Engineer: The target is the SWIRM domain of SWI3, a subunit of the Saccharomyces cerevisiae SWI/SNF complex: IVIPSYSKWFNLEKIHSIEVQSLPEFFTNRIPSKTPEVYMRYRNFMVNSYRLNPNEYFSVTTARRNVSGDAAALFRLHKFLTKWGLINYQVDSKLLPK

The starting nanobody, numbered sequentially along its chain, is: QVQLQESGGGLVQAGGSLRLSCTTSGRTSSIFVVSWFRQAPGEEREFVGAILKTTPFTDYADSVKGRFTISRDNAKNTFYLQMNSLKTEDTAVYYCAAIALSYGNGRKVYYYWGQGTQVTVSS

Computed backbone of the complex, before any changes:
């Protein structure tokens, strides 16, 4: 699996401060359904699912089919993971969405 | 392995101000978020607000936005809740809570709570 050098901090077994700063809604205890444990489950599902077929675009629609939760939160998580190259990094440029 | 102690509670007139402190000790480097909650008699514990330890991000319940401010002094391991324009509805026991991560075993999340401090707002 290829990831960008700027994402070497990432570990499936841990939560880095970058993740807390970028997606604080899972870490404030404001909403009972948005917890660090829920975050890790969503994140690891998306990363592992992408890694099974790393040349295939992993969409937020696919994530929503497989996890229940706040759609907007899943969109924000998908954007975060895509930005850091943790998903969709190896996808052929012809297969990327516009 | 993290201890939290609230202080600064008391009796205050409506319209007044009060500042609560939450002093943390122990393995404080593992803390990444401190949150404030409150509980009035016969009610469930209610979120008041939260602050990240390392950035200026804060979040507040709608009922306290514009009146309450959370801040921190990382050198003193202390977090503050400044409460202005207090209302009788703000009467409650106020708790601070901390969320910490253990990196030794990976994915462990720990939740710590203080013992609470009483705030009473008289009319």
């Amino acid at each position: 699996i290829v990831i960008p050098s700027y994402s070497k901090w990432f570990n499936l077994e841990k939560i880095h401060s970058i993740e807390v700063q970028s997606l604080p809604e899972f870490f404030t205890n404001r909403i009972p359904s948005k917890t660090p444990e829920v975050y890790m489950r969503y994140r690891n599902f998306m990363v592992n699912s992408y890694r099974l077929n790393p040349n295939e675009y992993f969409s937020v629609t696919t994530a929503r089919r497989n996890v229940s939760g706040d759609a907007a939160a899943l969109f924000r998580l998908h954007k975060f993971l895509t930005k850091w190259g943790l998903i969709n990094y190896q996808v052929d440029s012809k297969l990327l969405p516009k | 392995q993290v201890q939290l102690q609230e202080s600064g509670g008391g009796l205050v007139q409506a319209g007044g101000s009060l500042r609560l402190s939450c002093t943390t000790s122990g393995r404080t480097s593992s803390i990444f978020v401190v949150s404030w909650f409150r509980q009035a008699p016969g009610e469930e514990r209610e979120f008041v607000g939260a602050i990240l330890k390392t950035t200026p991000f804060t979040d507040y319940a709608d009922s306290v936005k514009g009146r309450f401010t959370i801040s921190r002094d990382n050198a003193k391991n202390t977090f503050y809740l400044q409460m202005n324009s207090l209302k009788t509805e703000d009467t409650a026991v106020y708790y601070c809570a901390a969320i910490a991560l253990s990196y030794g075993n990976g994915r462990k999340v720990y939740y710590y709570w203080g013992q609470g401090t009483q705030v009473t707002v008289s009319s």

Analyst: All the structures and outcomes here are computed rather than measured, and come from assessing the interface in predicted complexes.

Engineer: With the starting design as the reference, what does changing the binder's tyrosine 111 to valine do?

Analyst: It ranks worse. Tyr111, in CDR3, lies against the target's Asn29 and Glu37 and hydrogen bonds to Glu37. Valine only grazes Asn29, probably because it is too short to span the two residues.

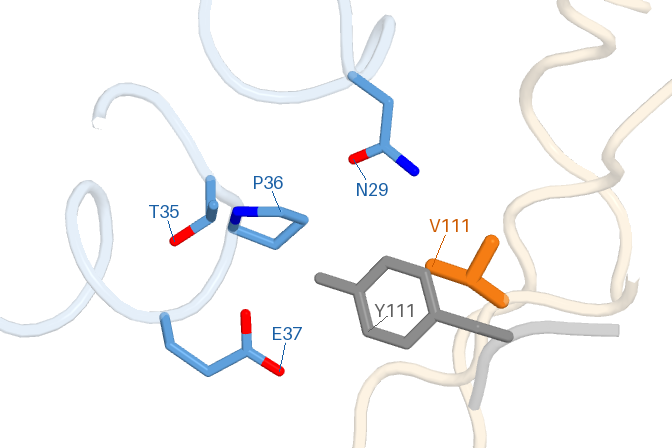
Tyrosine 111 to valine beside Asn29 and Glu37, with the old side chain gray, the new one orange and target residues blue. Throughout, dashed lines are the polar contacts of just the one model drawn; the description keeps to bonds found in a majority of the models.

Engineer: What about tyrosine 111 to histidine, together with glycine 106 to histidine?

Analyst: That design is predicted to bind more weakly. CDR3 position 106 has no stable contact with the target before or after. His111 keeps a polar ring but only brushes the target's Asn29 and Glu37, without the hydrogen bond. Its shorter reach is a plausible cause, though neither substitution is isolated.

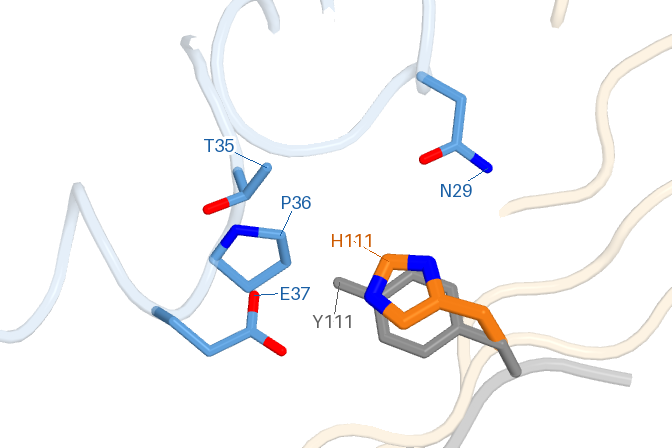
Tyrosine 111 to histidine, with the target's Asn29 and Glu37.

Engineer: And valine 109 to alanine with tyrosine 111 to valine?

Analyst: The pair ranks worse than the reference. In CDR3, Val109 rests on the target's Pro36 and Glu37, while alanine keeps only Pro36. With the binder's Tyr111 gone too, neither shortened side chain reaches Glu37.

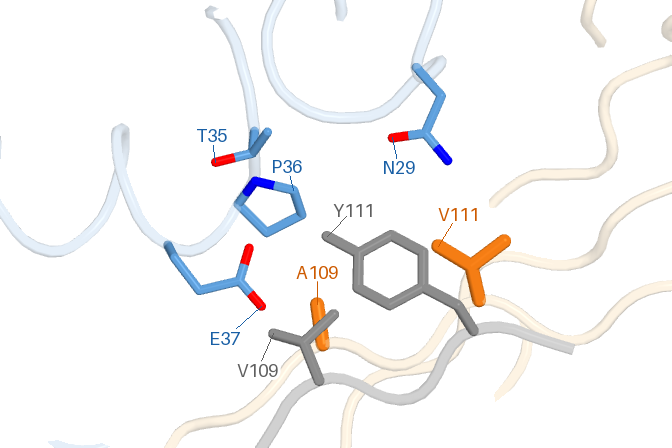
Valine 109 to alanine and tyrosine 111 to valine, near the target's Asn29, Pro36 and Glu37.

Engineer: How do leucine 101 to tryptophan and valine 109 to histidine fare together?

Analyst: They rank about level with the reference, which stays. Trp101, in CDR3, keeps leucine's contact with the target's Ile15 and adds Pro36, while His109 covers Pro36 and Glu37 as valine does. The larger rings seem to fit, but contacts lost elsewhere, including those with the target's Val20 and Lys14, may offset any benefit.

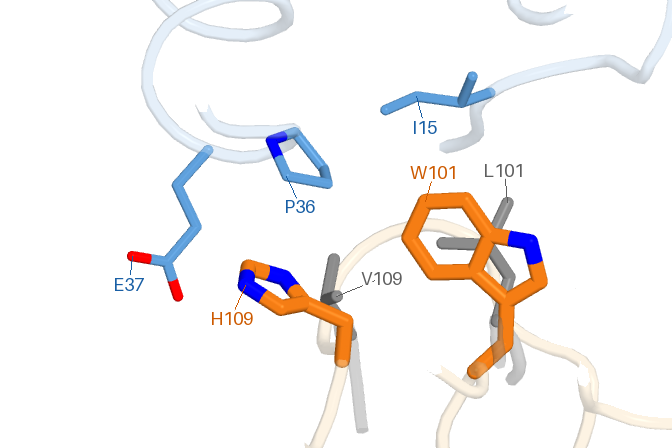
Leucine 101 to tryptophan and valine 109 to histidine, with the target's Ile15, Pro36 and Glu37.

Engineer: What happens with tyrosine 111 to threonine?

Analyst: Predicted binding is weaker. Threonine hardly meets the target's Asn29 and loses both the packing and the hydrogen bond with Glu37. A hydroxyl on a short side chain apparently cannot stand in for tyrosine's long aromatic one.

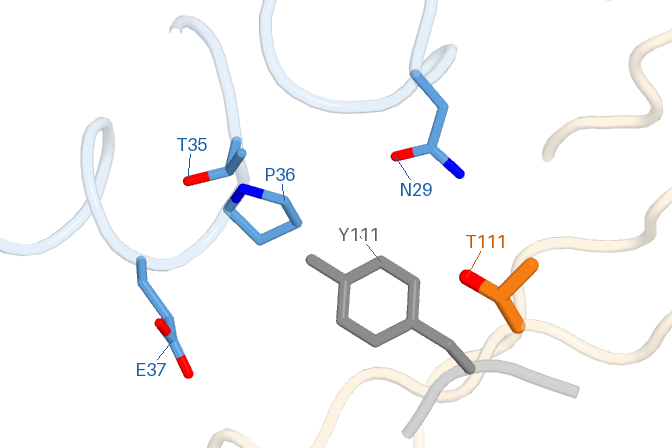
Tyrosine 111 to threonine, beside the target's Asn29 and Glu37.

Engineer: And isoleucine 99 to valine?

Analyst: The ranking is essentially unchanged, so isoleucine stays. Either residue at this CDR3 position only skims the target's Phe27, Asn29 and Pro36, so trimming a carbon probably removes little useful packing.

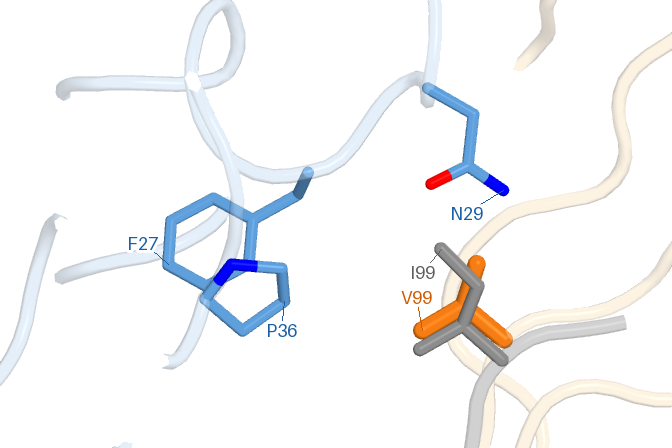
Isoleucine 99 to valine, with the target's Phe27, Asn29 and Pro36.

Engineer: In CDR1, what does valine 33 to leucine do?

Analyst: It ranks about the same and is not kept. Valine sits against the target's Phe27, whereas the longer leucine meets Thr28 instead. That looks like an even exchange of packing partners.

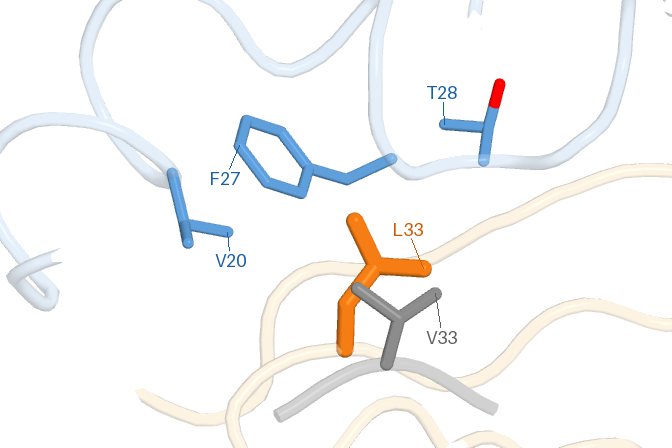
Valine 33 to leucine, near the target's Val20, Phe27 and Thr28.

Engineer: What if phenylalanine 57 to tyrosine, glycine 106 to lysine and tyrosine 111 to valine come together?

Analyst: The combination ranks worse. In CDR2, Tyr57 lies on the target's Pro24 just as phenylalanine does, and the binder's Lys106 finds no lasting partner. Val111 again gives up the target's Glu37. Since that substitution ranks worse alone, it is the likeliest cause.

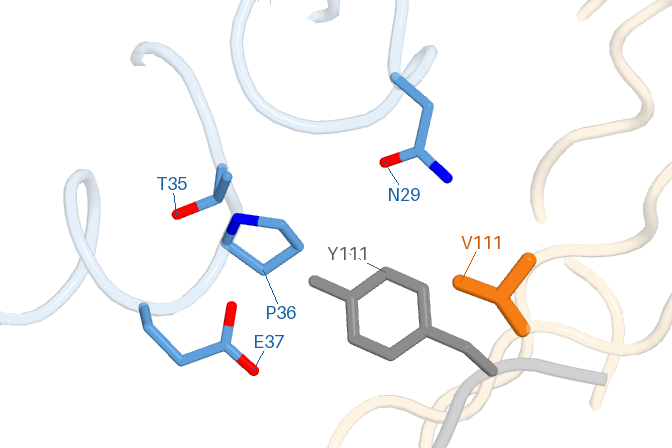
Tyrosine 111 to valine, shown with the target's Asn29, Thr35, Pro36 and Glu37.

Engineer: How about valine 33 to tyrosine?

Analyst: This design ranks far worse. Valine contacts the target's Phe27, but with tyrosine the prediction cannot place the binder reliably, so there are no new contacts to interpret. Given that leucine is tolerated, the site may simply lack room for a large, rigid ring.

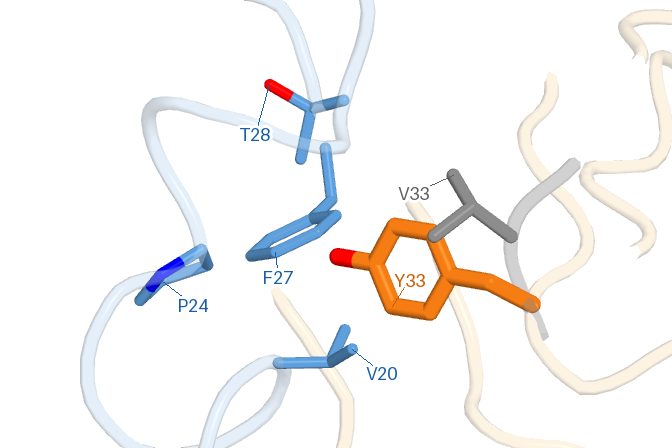
Valine 33 to tyrosine, with the target's Val20, Pro24, Phe27 and Thr28.

Engineer: What does valine 109 to alanine do by itself?

Analyst: The nanobody is predicted to bind more weakly. Alanine still touches the target's Pro36 but no longer Glu37. In this setting, valine's branched side chain seems to supply useful packing against that helix.

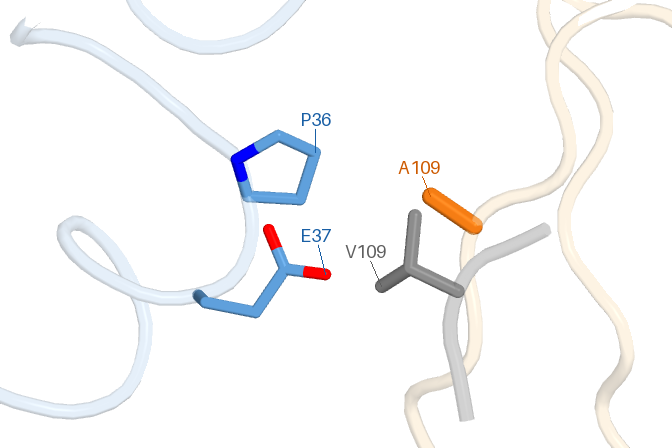
Valine 109 to alanine, beside the target's Pro36 and Glu37.

Engineer: And threonine 54 to asparagine, valine 109 to proline and tyrosine 111 to isoleucine?

Analyst: Together they rank worse. In CDR2, Asn54 loses threonine's hydrogen bond to the target's Gln21. Pro109 preserves the contacts with the target's Pro36 and Glu37, but Ile111 loses Glu37 and scarcely reaches Asn29. The loss at 111 fits the earlier designs, though the other substitutions may contribute.

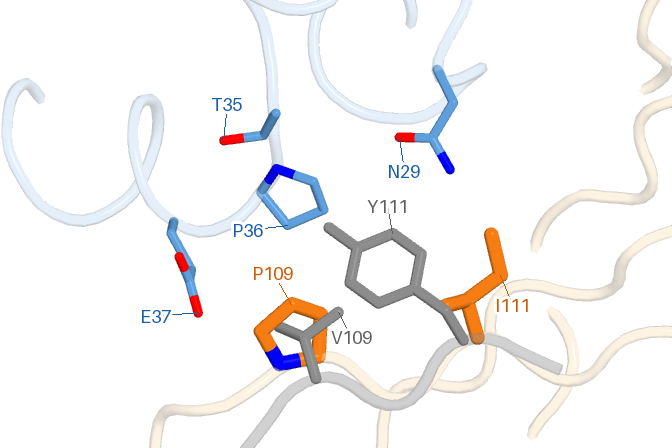
Valine 109 to proline and tyrosine 111 to isoleucine, with the target's Asn29, Pro36 and Glu37.

Engineer: What comes of arginine 107 to phenylalanine?

Analyst: It is predicted to bind more tightly and becomes the reference. Arg107, in CDR3, has no settled contact in the starting design. Phenylalanine nestles against the target's Ile15, Pro36 and Met40, and the binder's Leu101 now reaches Pro36 too. Those target residues form a nonpolar patch, which likely suits an aromatic ring better than a flexible, charged side chain.

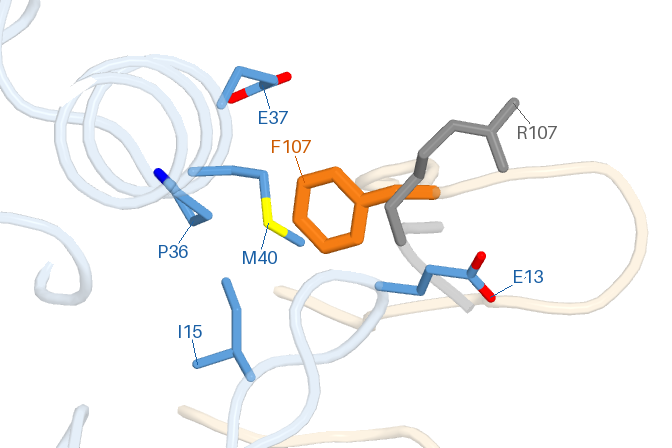
Arginine 107 to phenylalanine, with the target's Ile15, Pro36 and Met40.

Engineer: With Phe107 in place, what about tyrosine 103 to glutamate?

Analyst: The ranking hardly moves, and the reference keeps its tyrosine. Tyr103, in CDR3, lies along the target's Glu13 and Lys14 and hydrogen bonds to the backbone of Ile15. Glutamate holds none of these contacts. Gains elsewhere may compensate, including a backbone hydrogen bond between the binder's Phe107 and the target's Glu13, but the local contacts do not explain the tie.

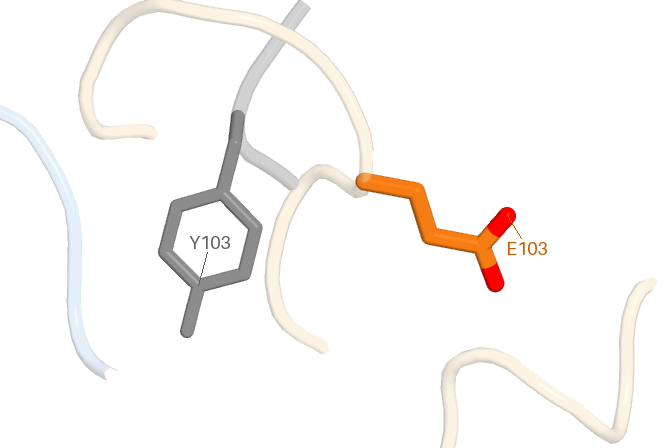
Tyrosine 103 to glutamate, with the old binder laid onto the new pose and no target residue close enough to draw.

Engineer: And isoleucine 99 to threonine?

Analyst: It ranks on a par with the reference and is not carried forward. Ile99 rests against the target's Asn29 in this reference, and threonine hydrogen bonds to that residue instead. The polar contact appears to be worth about as much as the packing it replaces.

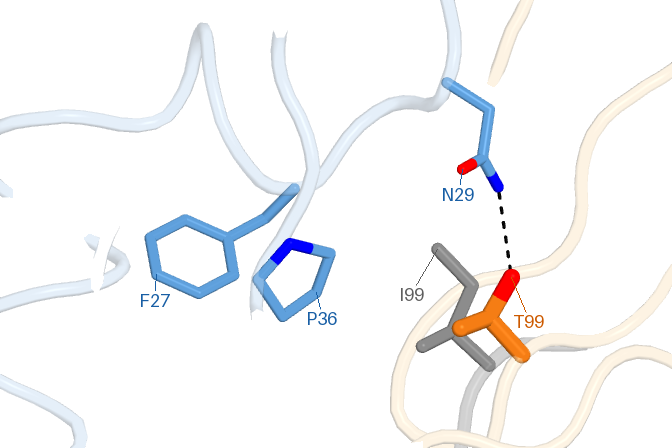
Isoleucine 99 to threonine, near the target's Phe27, Asn29 and Pro36.

Engineer: How does phenylalanine 32 to valine fare with phenylalanine 57 to tyrosine?

Analyst: That design ranks better, so both substitutions enter the reference. In CDR1, Phe32 contacts the target's Val20 and Phe27, while valine only brushes Phe27. Tyr57 keeps an aromatic ring on the target's Pro24. These contacts do not explain the gain, and neither substitution can be credited alone.

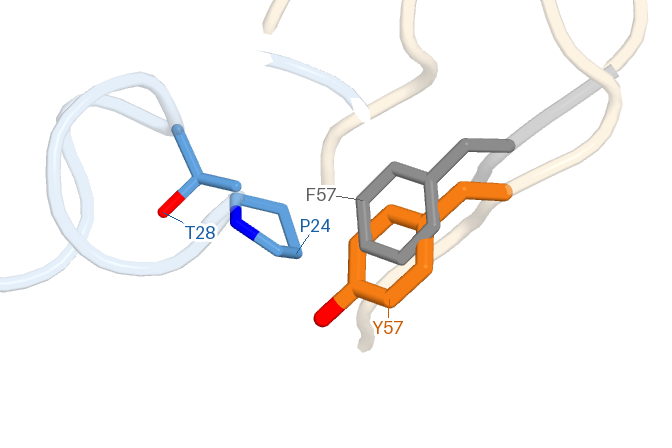
Phenylalanine 57 to tyrosine, beside the target's Pro24 and Thr28.

Engineer: What about valine 33 to alanine, isoleucine 99 to threonine and valine 109 to alanine?

Analyst: Predicted binding is tighter, and all three are kept. Ala33 has only glancing contact with the target's Phe27 and Thr28, where valine rests on Phe27. Thr99 trades packing against the target's Asn29 for a hydrogen bond to the backbone of Phe27. Ala109 stays on the target's Pro36 and replaces its packing against Glu37 with a hydrogen bond from its own backbone. Elsewhere, the binder's Val32, Leu52 and Phe107 gain packing, while Ser35 and Tyr111 lose hydrogen bonds.

Ala109 alone ranks worse in the starting design, and Thr99 alone is neutral, so context seems to matter. Smaller side chains may let the loops settle differently against the target, but no single substitution earns the credit.

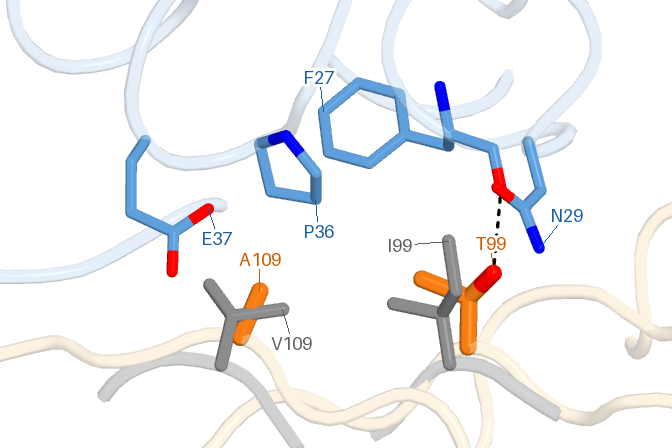
Isoleucine 99 to threonine and valine 109 to alanine, with the target's Phe27, Asn29, Pro36 and Glu37.

Engineer: Which design is best overall?

Analyst: That last one, which carries Val32, Ala33, Tyr57, Thr99, Phe107 and Ala109. It ranks far better than the start, and its interface is predicted with confidence: QVQLQESGGGLVQAGGSLRLSCTTSGRTSSIVAVSWFRQAPGEEREFVGAILKTTPYTDYADSVKGRFTISRDNAKNTFYLQMNSLKTEDTAVYYCAATALSYGNGFKAYYYWGQGTQVTVSS

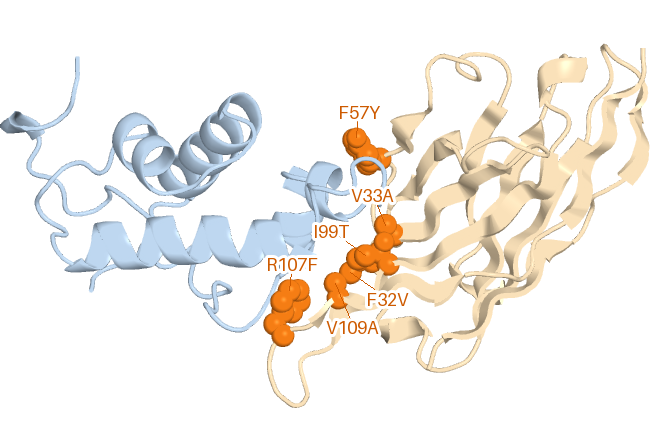
The whole final complex, with the target pale blue, the binder pale orange and side chains that differ from the start as orange spheres.

Engineer: So what does this target want from a binder?

Analyst: The predictions favor nonpolar cover for the target's Ile15, Pro36 and Met40. Phenylalanine at binder position 107 is the clearest single gain, with Leu101 and Ala109 sharing that patch. They also favor tyrosine at 111, against the target's Asn29. Its reach may matter more than its hydrogen bond, since in the best design the target's Glu37 instead bonds to the backbone of Ala109 and forms a salt bridge with the binder's Lys108.

Along the target's Val20, Gln21, Pro24 and Phe27, the modelled packing comes from the binder's Val32, Leu52, Thr55 and aromatic Tyr57, while Thr99 offers a hydrogen bond to the target backbone. The target's adjoining loop meets CDR2 and the framework: Thr28 lies against Ala50, Asn29 against Phe37, and Arg30 against Phe47, with a salt bridge to Asp59 and a hydrogen bond to the backbone of Tyr60.

The predictions argue against tyrosine at binder position 33, where aliphatic side chains fit, and against shorter residues at 111. They favor alanine at 109 only in combination, so a substitution is best judged alongside the residues that will surround it.